This site on a cytoplasmic protein from Actinoplanes posed a mixed chemical problem. Its helices presented hydrophobic side chains beside acidic ones, with glycines and alanines leaving backbone accessible, so a binder had to cover nonpolar surface while satisfying nearby polar groups. All structures and binding outcomes here were computed, not measured.

Target sequence: MGIHDILEGKKHWRAHVARIKALPPDYRIVYQEMQKYLFKVGPVDLVDGRLFAGILDFFEEGAAAGTGVLDLIGPDVAAFTDGLIKDSPTYADLYQQSLAKKAKEAADRPTRP

Starting antibody Fv, numbered sequentially along each chain: VH: QVQLLESGAELARPGASVKLSCKASGYTITLYTIQWVRQRPGQGLEWIGAIISYNGNTRYSQKFKGKATLTADTSSSTASMQLSSLASEDSAVYYCARRSLSESYWGQGTSVTVSS VL: DIQMTQSPSSLSASLGGKVTITCKANQDVGNYLAWYQHKPGKGPRLLIYYASRLASGISSRFSGSGSGRDYSFSISNLEPEDAATYYCLQNGGTTNTFGGGTKLEIK

Predicted complex (target, then binder):
Amino acid sequence: MGIHDILEGKKHWRAHVARIKALPPDYRIVYQEMQKYLFKVGPVDLVDGRLFAGILDFFEEGAAAGTGVLDLIGPDVAAFTDGLIKDSPTYADLYQQSLAKKAKEAADRPTRP
Amino acid sequence: QVQLLESGAELARPGASVKLSCKASGYTITLYTIQWVRQRPGQGLEWIGAIISYNGNTRYSQKFKGKATLTADTSSSTASMQLSSLASEDSAVYYCARRSLSESYWGQGTSVTVSS
Amino acid sequence: DIQMTQSPSSLSASLGGKVTITCKANQDVGNYLAWYQHKPGKGPRLLIYYASRLASGISSRFSGSGSGRDYSFSISNLEPEDAATYYCLQNGGTTNTFGGGTKLEIK
Repeated sequence: MGIHDILEGKKHWRAHVARIKALPPDYRIVYQEMQKYLFKVGPVDLVDGRLFAGILDFFEEGAAAGTGVLDLIGPDVAAFTDGLIKDSPTYADLYQQSLAKKAKEAADRPTRP
Repeated sequence: QVQLLESGAELARPGASVKLSCKASGYTITLYTIQWVRQRPGQGLEWIGAIISYNGNTRYSQKFKGKATLTADTSSSTASMQLSSLASEDSAVYYCARRSLSESYWGQGTSVTVSS
Repeated sequence: DIQMTQSPSSLSASLGGKVTITCKANQDVGNYLAWYQHKPGKGPRLLIYYASRLASGISSRFSGSGSGRDYSFSISNLEPEDAATYYCLQNGGTTNTFGGGTKLEIK
């Protein structure tokens, strides 16, 4: 990994932040709250940034059409956000699946000589 | 890379209805807002309305209320506009568009010709 | 619906020159004002958004300014490819509205 690769990551983040700042205030507030929520939930699909890019594209399209953010996504921001990730595993889900698999393997082995 | 593919040209008689379609591709999630615009021969661009795929909410310019009906089908990623009670002044090229803040994407336009 | 008055309806200018087009809204649009270029046989092309911001991939020869109800758009160092019809679009209301357009000829 060279310095060019590190700077490429910083350029992507700066471009993303610039797009957020260009949103109307109502959109910016909601997007930032959704960001916080998504980082806490931790869906694995978050890591490549595609979910954030998709949300931002949708928000920008609504804003460009003159639509208020709550008219775009409804008044329940958490419901909208949960709908986006309902089929996405989280890191906690993957960890639980790994623990359940290990527990099943241990239970299937003879434990009493 | 966003792409919009519009349906083919329409020839209609006065009083009829036509339904124009716009298939969207190249989006990261299956949510979009489609805007519709027309241009009559020798005239400027006219904004018709917009539809949000997530909830089906529509917005229409006052001129096109009762004339245009927008729908969206998320399973096929297709937005549609029905034009009713067609008259000669509805002869135009009709565009669908997606617009971010800093970019815009337009279909190639669908010609509608209303003649007796 | 917000009404947009765009001036002039047409103009001619020389290569290398500069032109300015104006749009006036009948109510405050909060800088939610875009400028488009439209050439026959092509879809419209976004040049300026939010009154003064360059759209992606657009030359800095294009510029926009204004606030409230009054907005201006300029093209400097005119090139032959700038011959087109230009439109403002307000997206600050509950609906959008195009201006009447300005046909630019390069002589």

In the starting model, heavy-chain L31, I52 and Y54 gathered around target F58, and heavy-chain R98 formed a salt bridge with target E61. Heavy-chain N55 and N57 hydrogen-bonded to the backbone at target D71, while the light chain met target A22, P24 and A64. Each trial was built on the baseline, the best design up to that point.

## Trial 1

According to the prediction, heavy-chain L31I and N57I with light-chain G93E bound far worse than the baseline. No reliable pose emerged. Heavy-chain L31 had rested against target F58 and F80, and isoleucine lacked the amide with which heavy-chain N57 could hydrogen-bond, but no single change could be blamed.

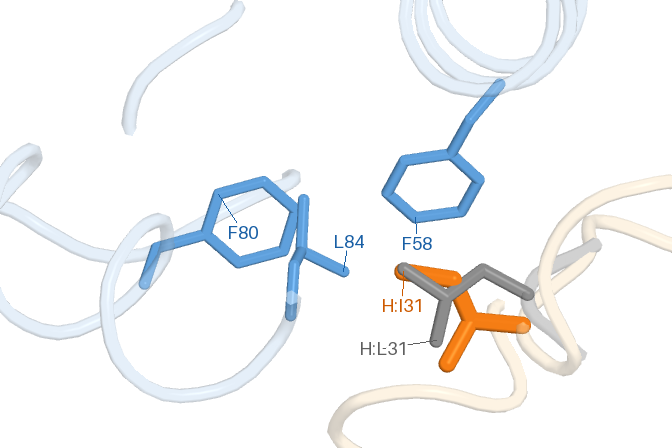
Heavy-chain L31I (old side chain gray, new orange) with target F58, F80 and L84 (blue). These views use one predicted model apiece and draw its polar contacts as dashes; the description keeps to bonds found in a majority of the models.

## Trial 2

Predicted affinity rose sharply following heavy-chain Y32F, which entered the baseline. Either ring only grazed target F58 and E61, so direct contacts did not explain the gain. Removing the hydroxyl may have let the interface settle: heavy-chain R59 and light-chain N96 gained hydrogen bonds to the backbone of target A65, and light-chain R53 to that of target A22.

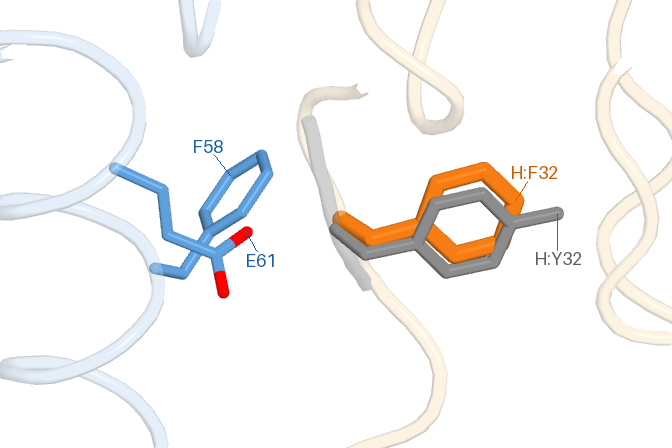
Heavy-chain Y32F with target F58 and E61.

## Trial 3

For heavy-chain R98Q and L101N with light-chain N91Q, the predicted call was much weaker binding. The pose was uncertain. Glutamine removed the charge that had paired with target E61, and asparagine replaced a leucine that had covered target A22, L23 and E60, both plausible costs.

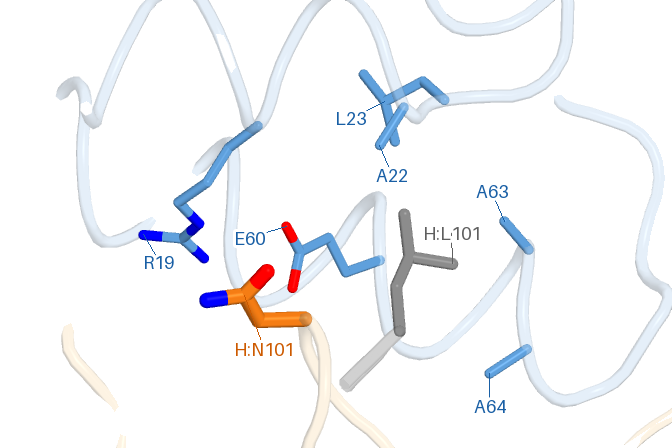
Heavy-chain L101N, overlaid on the earlier pose, with target A22, L23 and E60.

## Trial 4

Heavy-chain F32Y, Y54T and R59L were predicted to bind far worse than the baseline. Besides reversing the earlier gain, this variant lost the ring against target I73 and F80. Leucine lay against target A65 and T67 but could not replace arginine's hydrogen bonds to them.

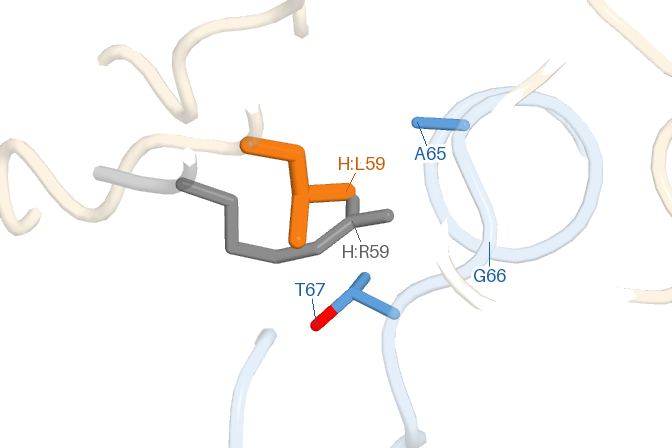
Heavy-chain R59L with target A65, G66 and T67.

## Trial 5

Computed affinity fell steeply following heavy-chain I29T and L101K with light-chain N91V. Threonine still met target G54, but lysine kept only target E60 among leucine's partners, and valine lost the hydrogen bond to the backbone of target A64. Either loss could have contributed.

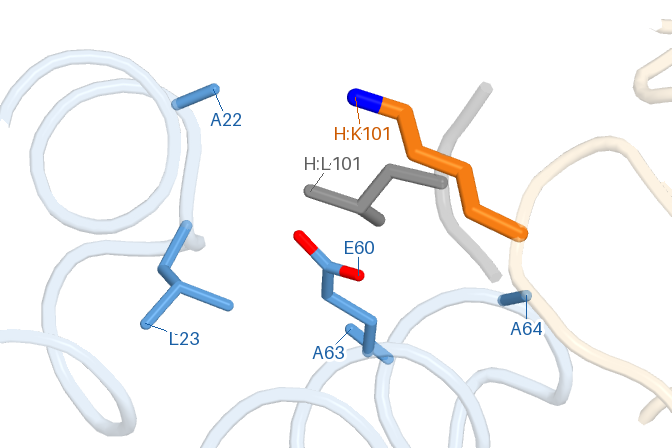
Heavy-chain L101K with target A22, L23 and E60.

## Trial 6

For heavy-chain T33I, I52Y and Y54W, the prediction was greatly reduced binding. The binder could not be placed reliably. All three side chains grew where the originals already touched target E61, F58 or F80, so crowding was one possible cause.

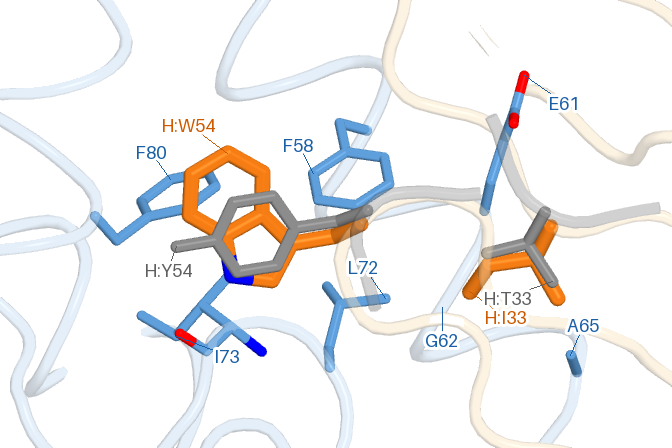
Heavy-chain T33I and Y54W, overlaid on the earlier pose, with target F58, E61, I73 and F80.

## Trial 7

As modelled, heavy-chain I29F bound far worse than the baseline. Isoleucine had rested on target G54, whereas phenylalanine found no stable partner and the pose shifted. Hydrogen bonds from heavy-chain T33 to target E61 and heavy-chain N57 to target D71 disappeared, suggesting that the ring fitted poorly in these surroundings.

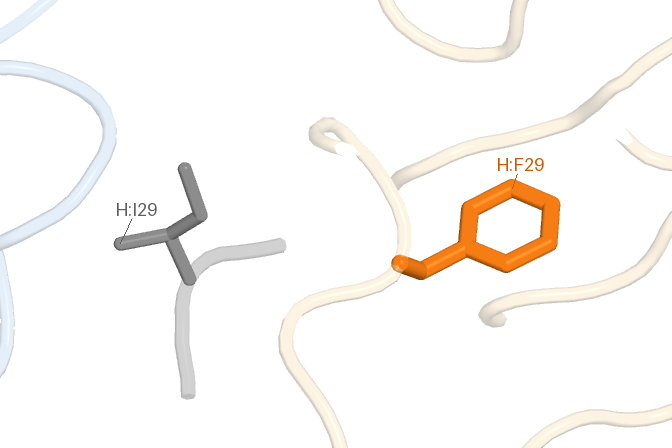
Heavy-chain I29F, with the old binder overlaid on the new pose.

## Trial 8

Expected affinity dropped sharply following heavy-chain I52K, R59Y and L101P. Without a dependable pose, the causes were conjectural. Lysine put a charge where isoleucine had met target F58 and L72, and proline constrained a loop backbone that had hydrogen-bonded to target E60.

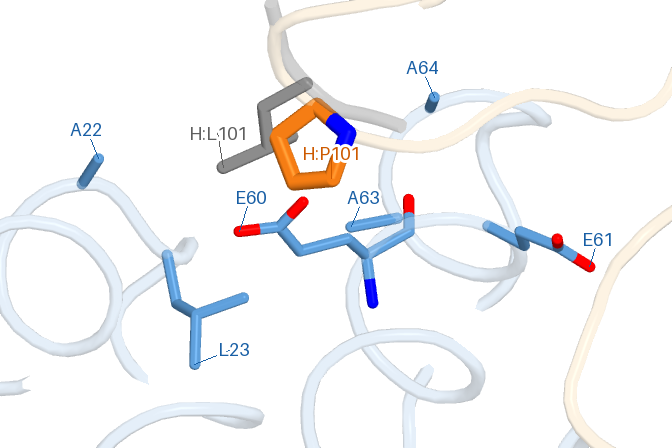
Heavy-chain L101P, overlaid on the earlier pose, with target A22, L23 and E60.

## Trial 9

Heavy-chain T28W, F32M and L101R drew a prediction of much weaker binding. The pose again remained unresolved. Tryptophan may have been too bulky beside target R50 and G54, and arginine may have been a poor match for nonpolar target A22 and L23.

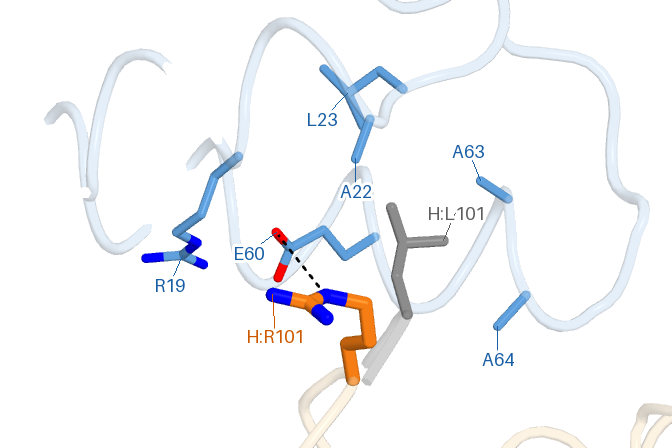
Heavy-chain L101R with target A22, L23 and E60.

## Trial 10

According to the prediction, heavy-chain A50V bound about as well as the baseline, and it was not kept. Both side chains merely brushed target A65. Heavy-chain R59 gained packing against target T67, while light-chain R53 lost its hydrogen bond to target A22.

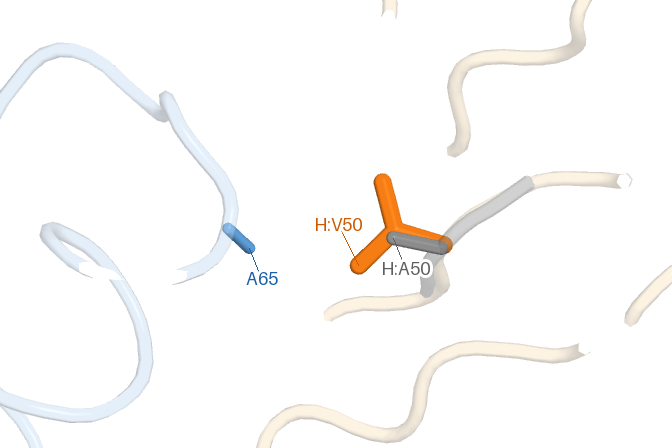
Heavy-chain A50V with target A65.

## Trial 11

Modelled affinity decreased following heavy-chain F32K. Lysine, like phenylalanine, hardly reached target F58 and E61, and it formed no salt bridge. Heavy-chain I29 left target G54, and light-chain hydrogen bonds to target A22 and A65 vanished, consistent with an indirect, supporting role for phenylalanine.

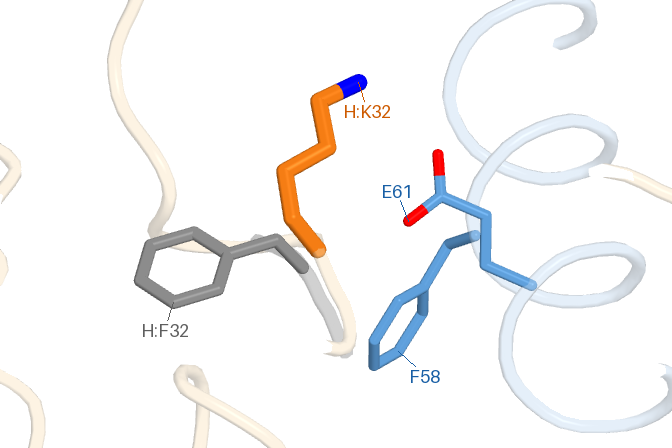
Heavy-chain F32K with target F58 and E61.

## Trial 12

For heavy-chain T33N, A50Q and Y54W, the predicted call was a large loss of binding. Glutamine gained a hydrogen bond to target T67, and tryptophan one to the backbone of target I73. However, asparagine gave up packing against target E61, and heavy-chain N55 and N57 both released the backbone of target D71. The new bonds apparently did not compensate.

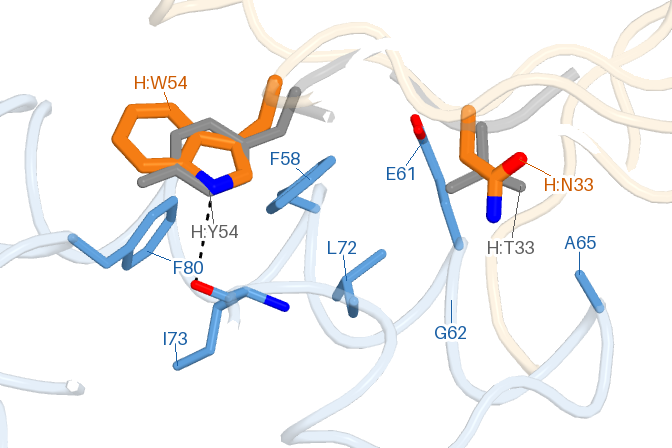
Heavy-chain Y54W and T33N with target F58, E61, I73 and F80.

## Trial 13

Light-chain R53S was predicted to bind far worse than the baseline. The short serine lost arginine's hydrogen bond to the backbone of target A22, although that bond had gone without cost in trial 10. Wider loosening may have mattered more, since light-chain Y32 left target P24 and light-chain N96 released target A65.

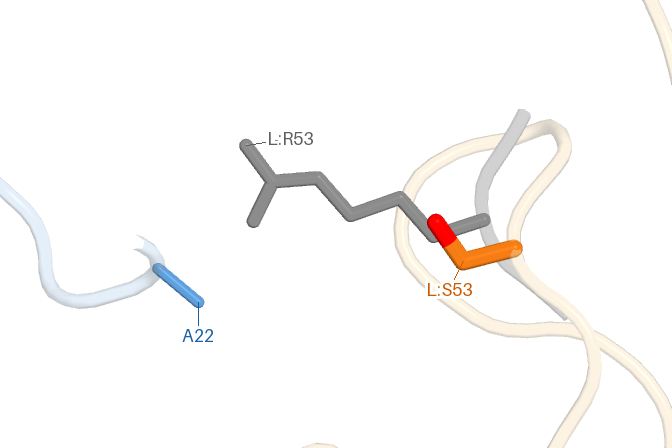
Light-chain R53S with target A22.

## Trial 14

Computed affinity decreased greatly following light-chain Y32W. Both rings lay against target P24, but the larger one may have displaced other residues. Despite some new contacts elsewhere, hydrogen bonds from heavy-chain R59 to target T67 and light-chain R53 to target A22 were lost.

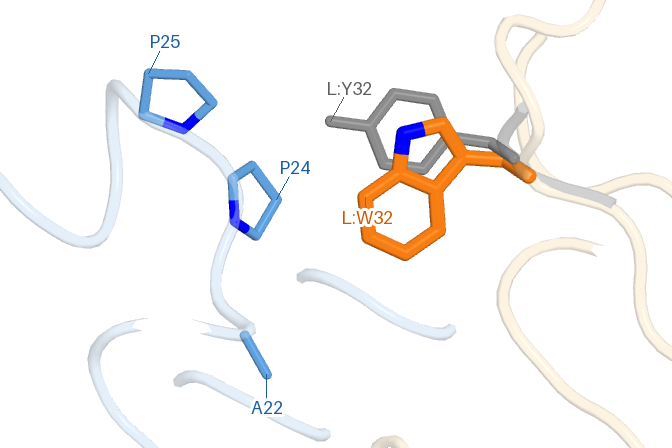
Light-chain Y32W with target A22, P24 and P25.

## Trial 15

For heavy-chain N57F, R98G and L101Y, the prediction was severely reduced binding. No trustworthy pose was found. The changes removed the side chains that had engaged the backbone of target D71 and the carboxylate of target E61, possibly leaving both without partners.

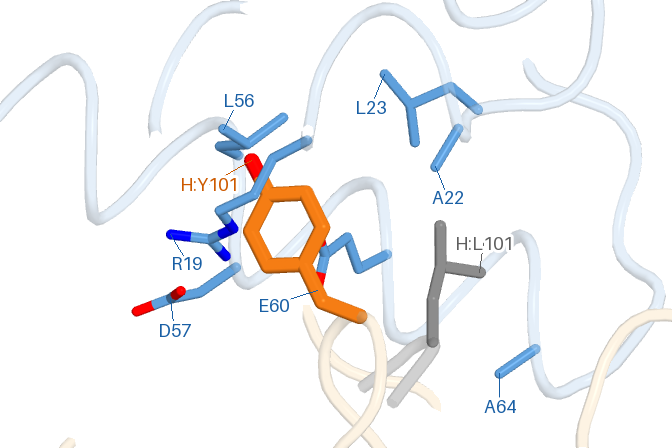
Heavy-chain L101Y, overlaid on the earlier pose, with target A22, L23 and E60.

## Trial 16

As modelled, heavy-chain T28S and I52T with light-chain N91D bound far worse than the baseline. Serine lost packing against target R50 and G54, and the new threonine retained target L72 but not F58. Aspartate, whose charged side chain could not donate a hydrogen bond, lost the link to the backbone of target A64. These effects could not be separated.

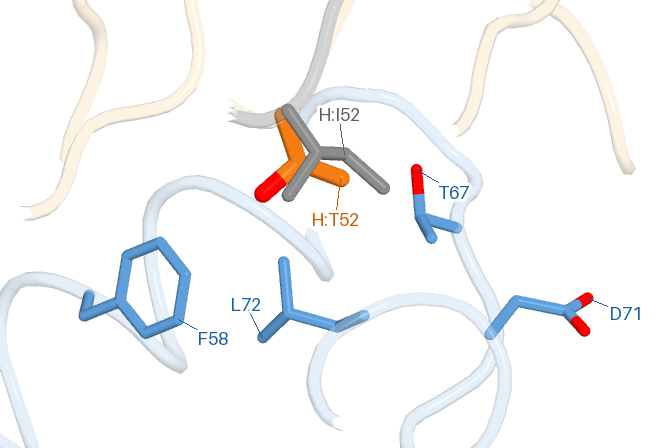
Heavy-chain I52T with target F58 and L72.

## Trial 17

Predicted affinity declined following heavy-chain T33I. Isoleucine preserved the backbone hydrogen bond to target E61 and added packing against target A65 and L72. Its extra length may have disturbed other contacts, as heavy-chain N57 released target D71 and heavy-chain R98 lost packing against target E61.

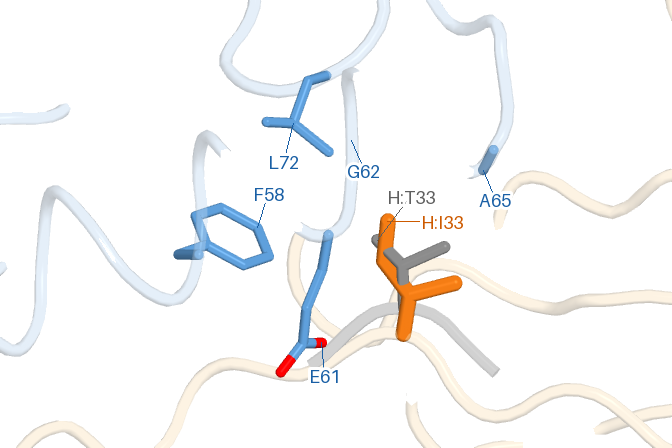
Heavy-chain T33I with target E61, A65 and L72.

## Trial 18

For heavy-chain I29F, L31F and T33V, the predicted call was stronger binding, and all three entered the baseline. Heavy-chain F29 reached beyond target G54 to I55, F58 and L84, while heavy-chain F31 added target L84 to F58 and F80. Valine, close to threonine in size, kept the backbone hydrogen bond to target E61 and gained target F58.

Heavy-chain R59 traded its hydrogen bond to target A65 for a salt bridge with target D71, and the light-chain bonds gained in trial 2 disappeared. Because heavy-chain I29F alone had fared badly, its fit probably depended on one or both accompanying changes.

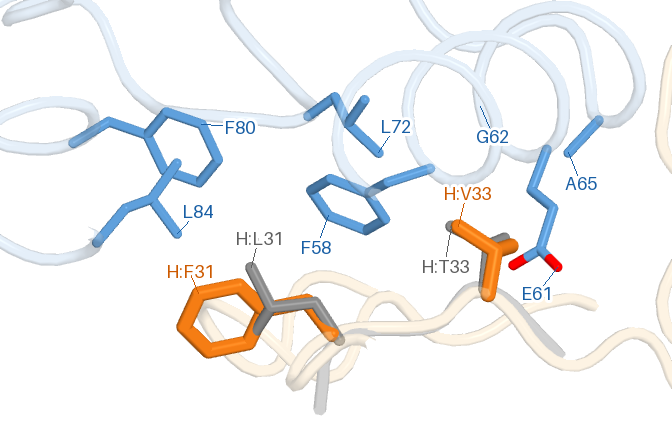
Heavy-chain T33V and L31F with target F58, E61, F80 and L84.

## What the predictions favored

The best design carried heavy-chain I29F, L31F, Y32F and T33V. Its interface was modelled with confidence, and it was predicted to bind far better than the start.

Final sequence: VH: QVQLLESGAELARPGASVKLSCKASGYTFTFFVIQWVRQRPGQGLEWIGAIISYNGNTRYSQKFKGKATLTADTSSSTASMQLSSLASEDSAVYYCARRSLSESYWGQGTSVTVSS VL: DIQMTQSPSSLSASLGGKVTITCKANQDVGNYLAWYQHKPGKGPRLLIYYASRLASGISSRFSGSGSGRDYSFSISNLEPEDAATYYCLQNGGTTNTFGGGTKLEIK

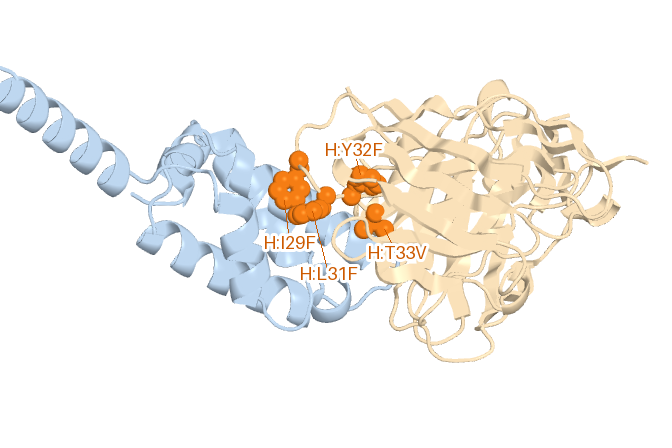
The final complex, with the target pale blue, the binder pale orange and side chains differing from the start as orange spheres.

The predictions favored hydrophobic cover over target F58, F80 and L84: phenylalanines at heavy-chain 29 and 31 together with a compact valine at 33, alongside heavy-chain I52 and Y54. At heavy-chain 32, phenylalanine was preferred to tyrosine or lysine despite little direct contact.

Around this patch, the favored design paired heavy-chain R98 and R59 with target E61 and D71, and used the amides of heavy-chain N55 and N57 and light-chain N91 to engage target backbone. Heavy-chain L101 covered target A22 and L23. Support for these positions was indirect, since none was changed alone. Single changes did favor keeping light-chain R53 over serine and light-chain Y32 over tryptophan.

The predictions went against variants that removed these polar partners, put polar side chains at heavy-chain 52 or 101, or added bulk that cost the hydrogen bonds to the backbone of target D71.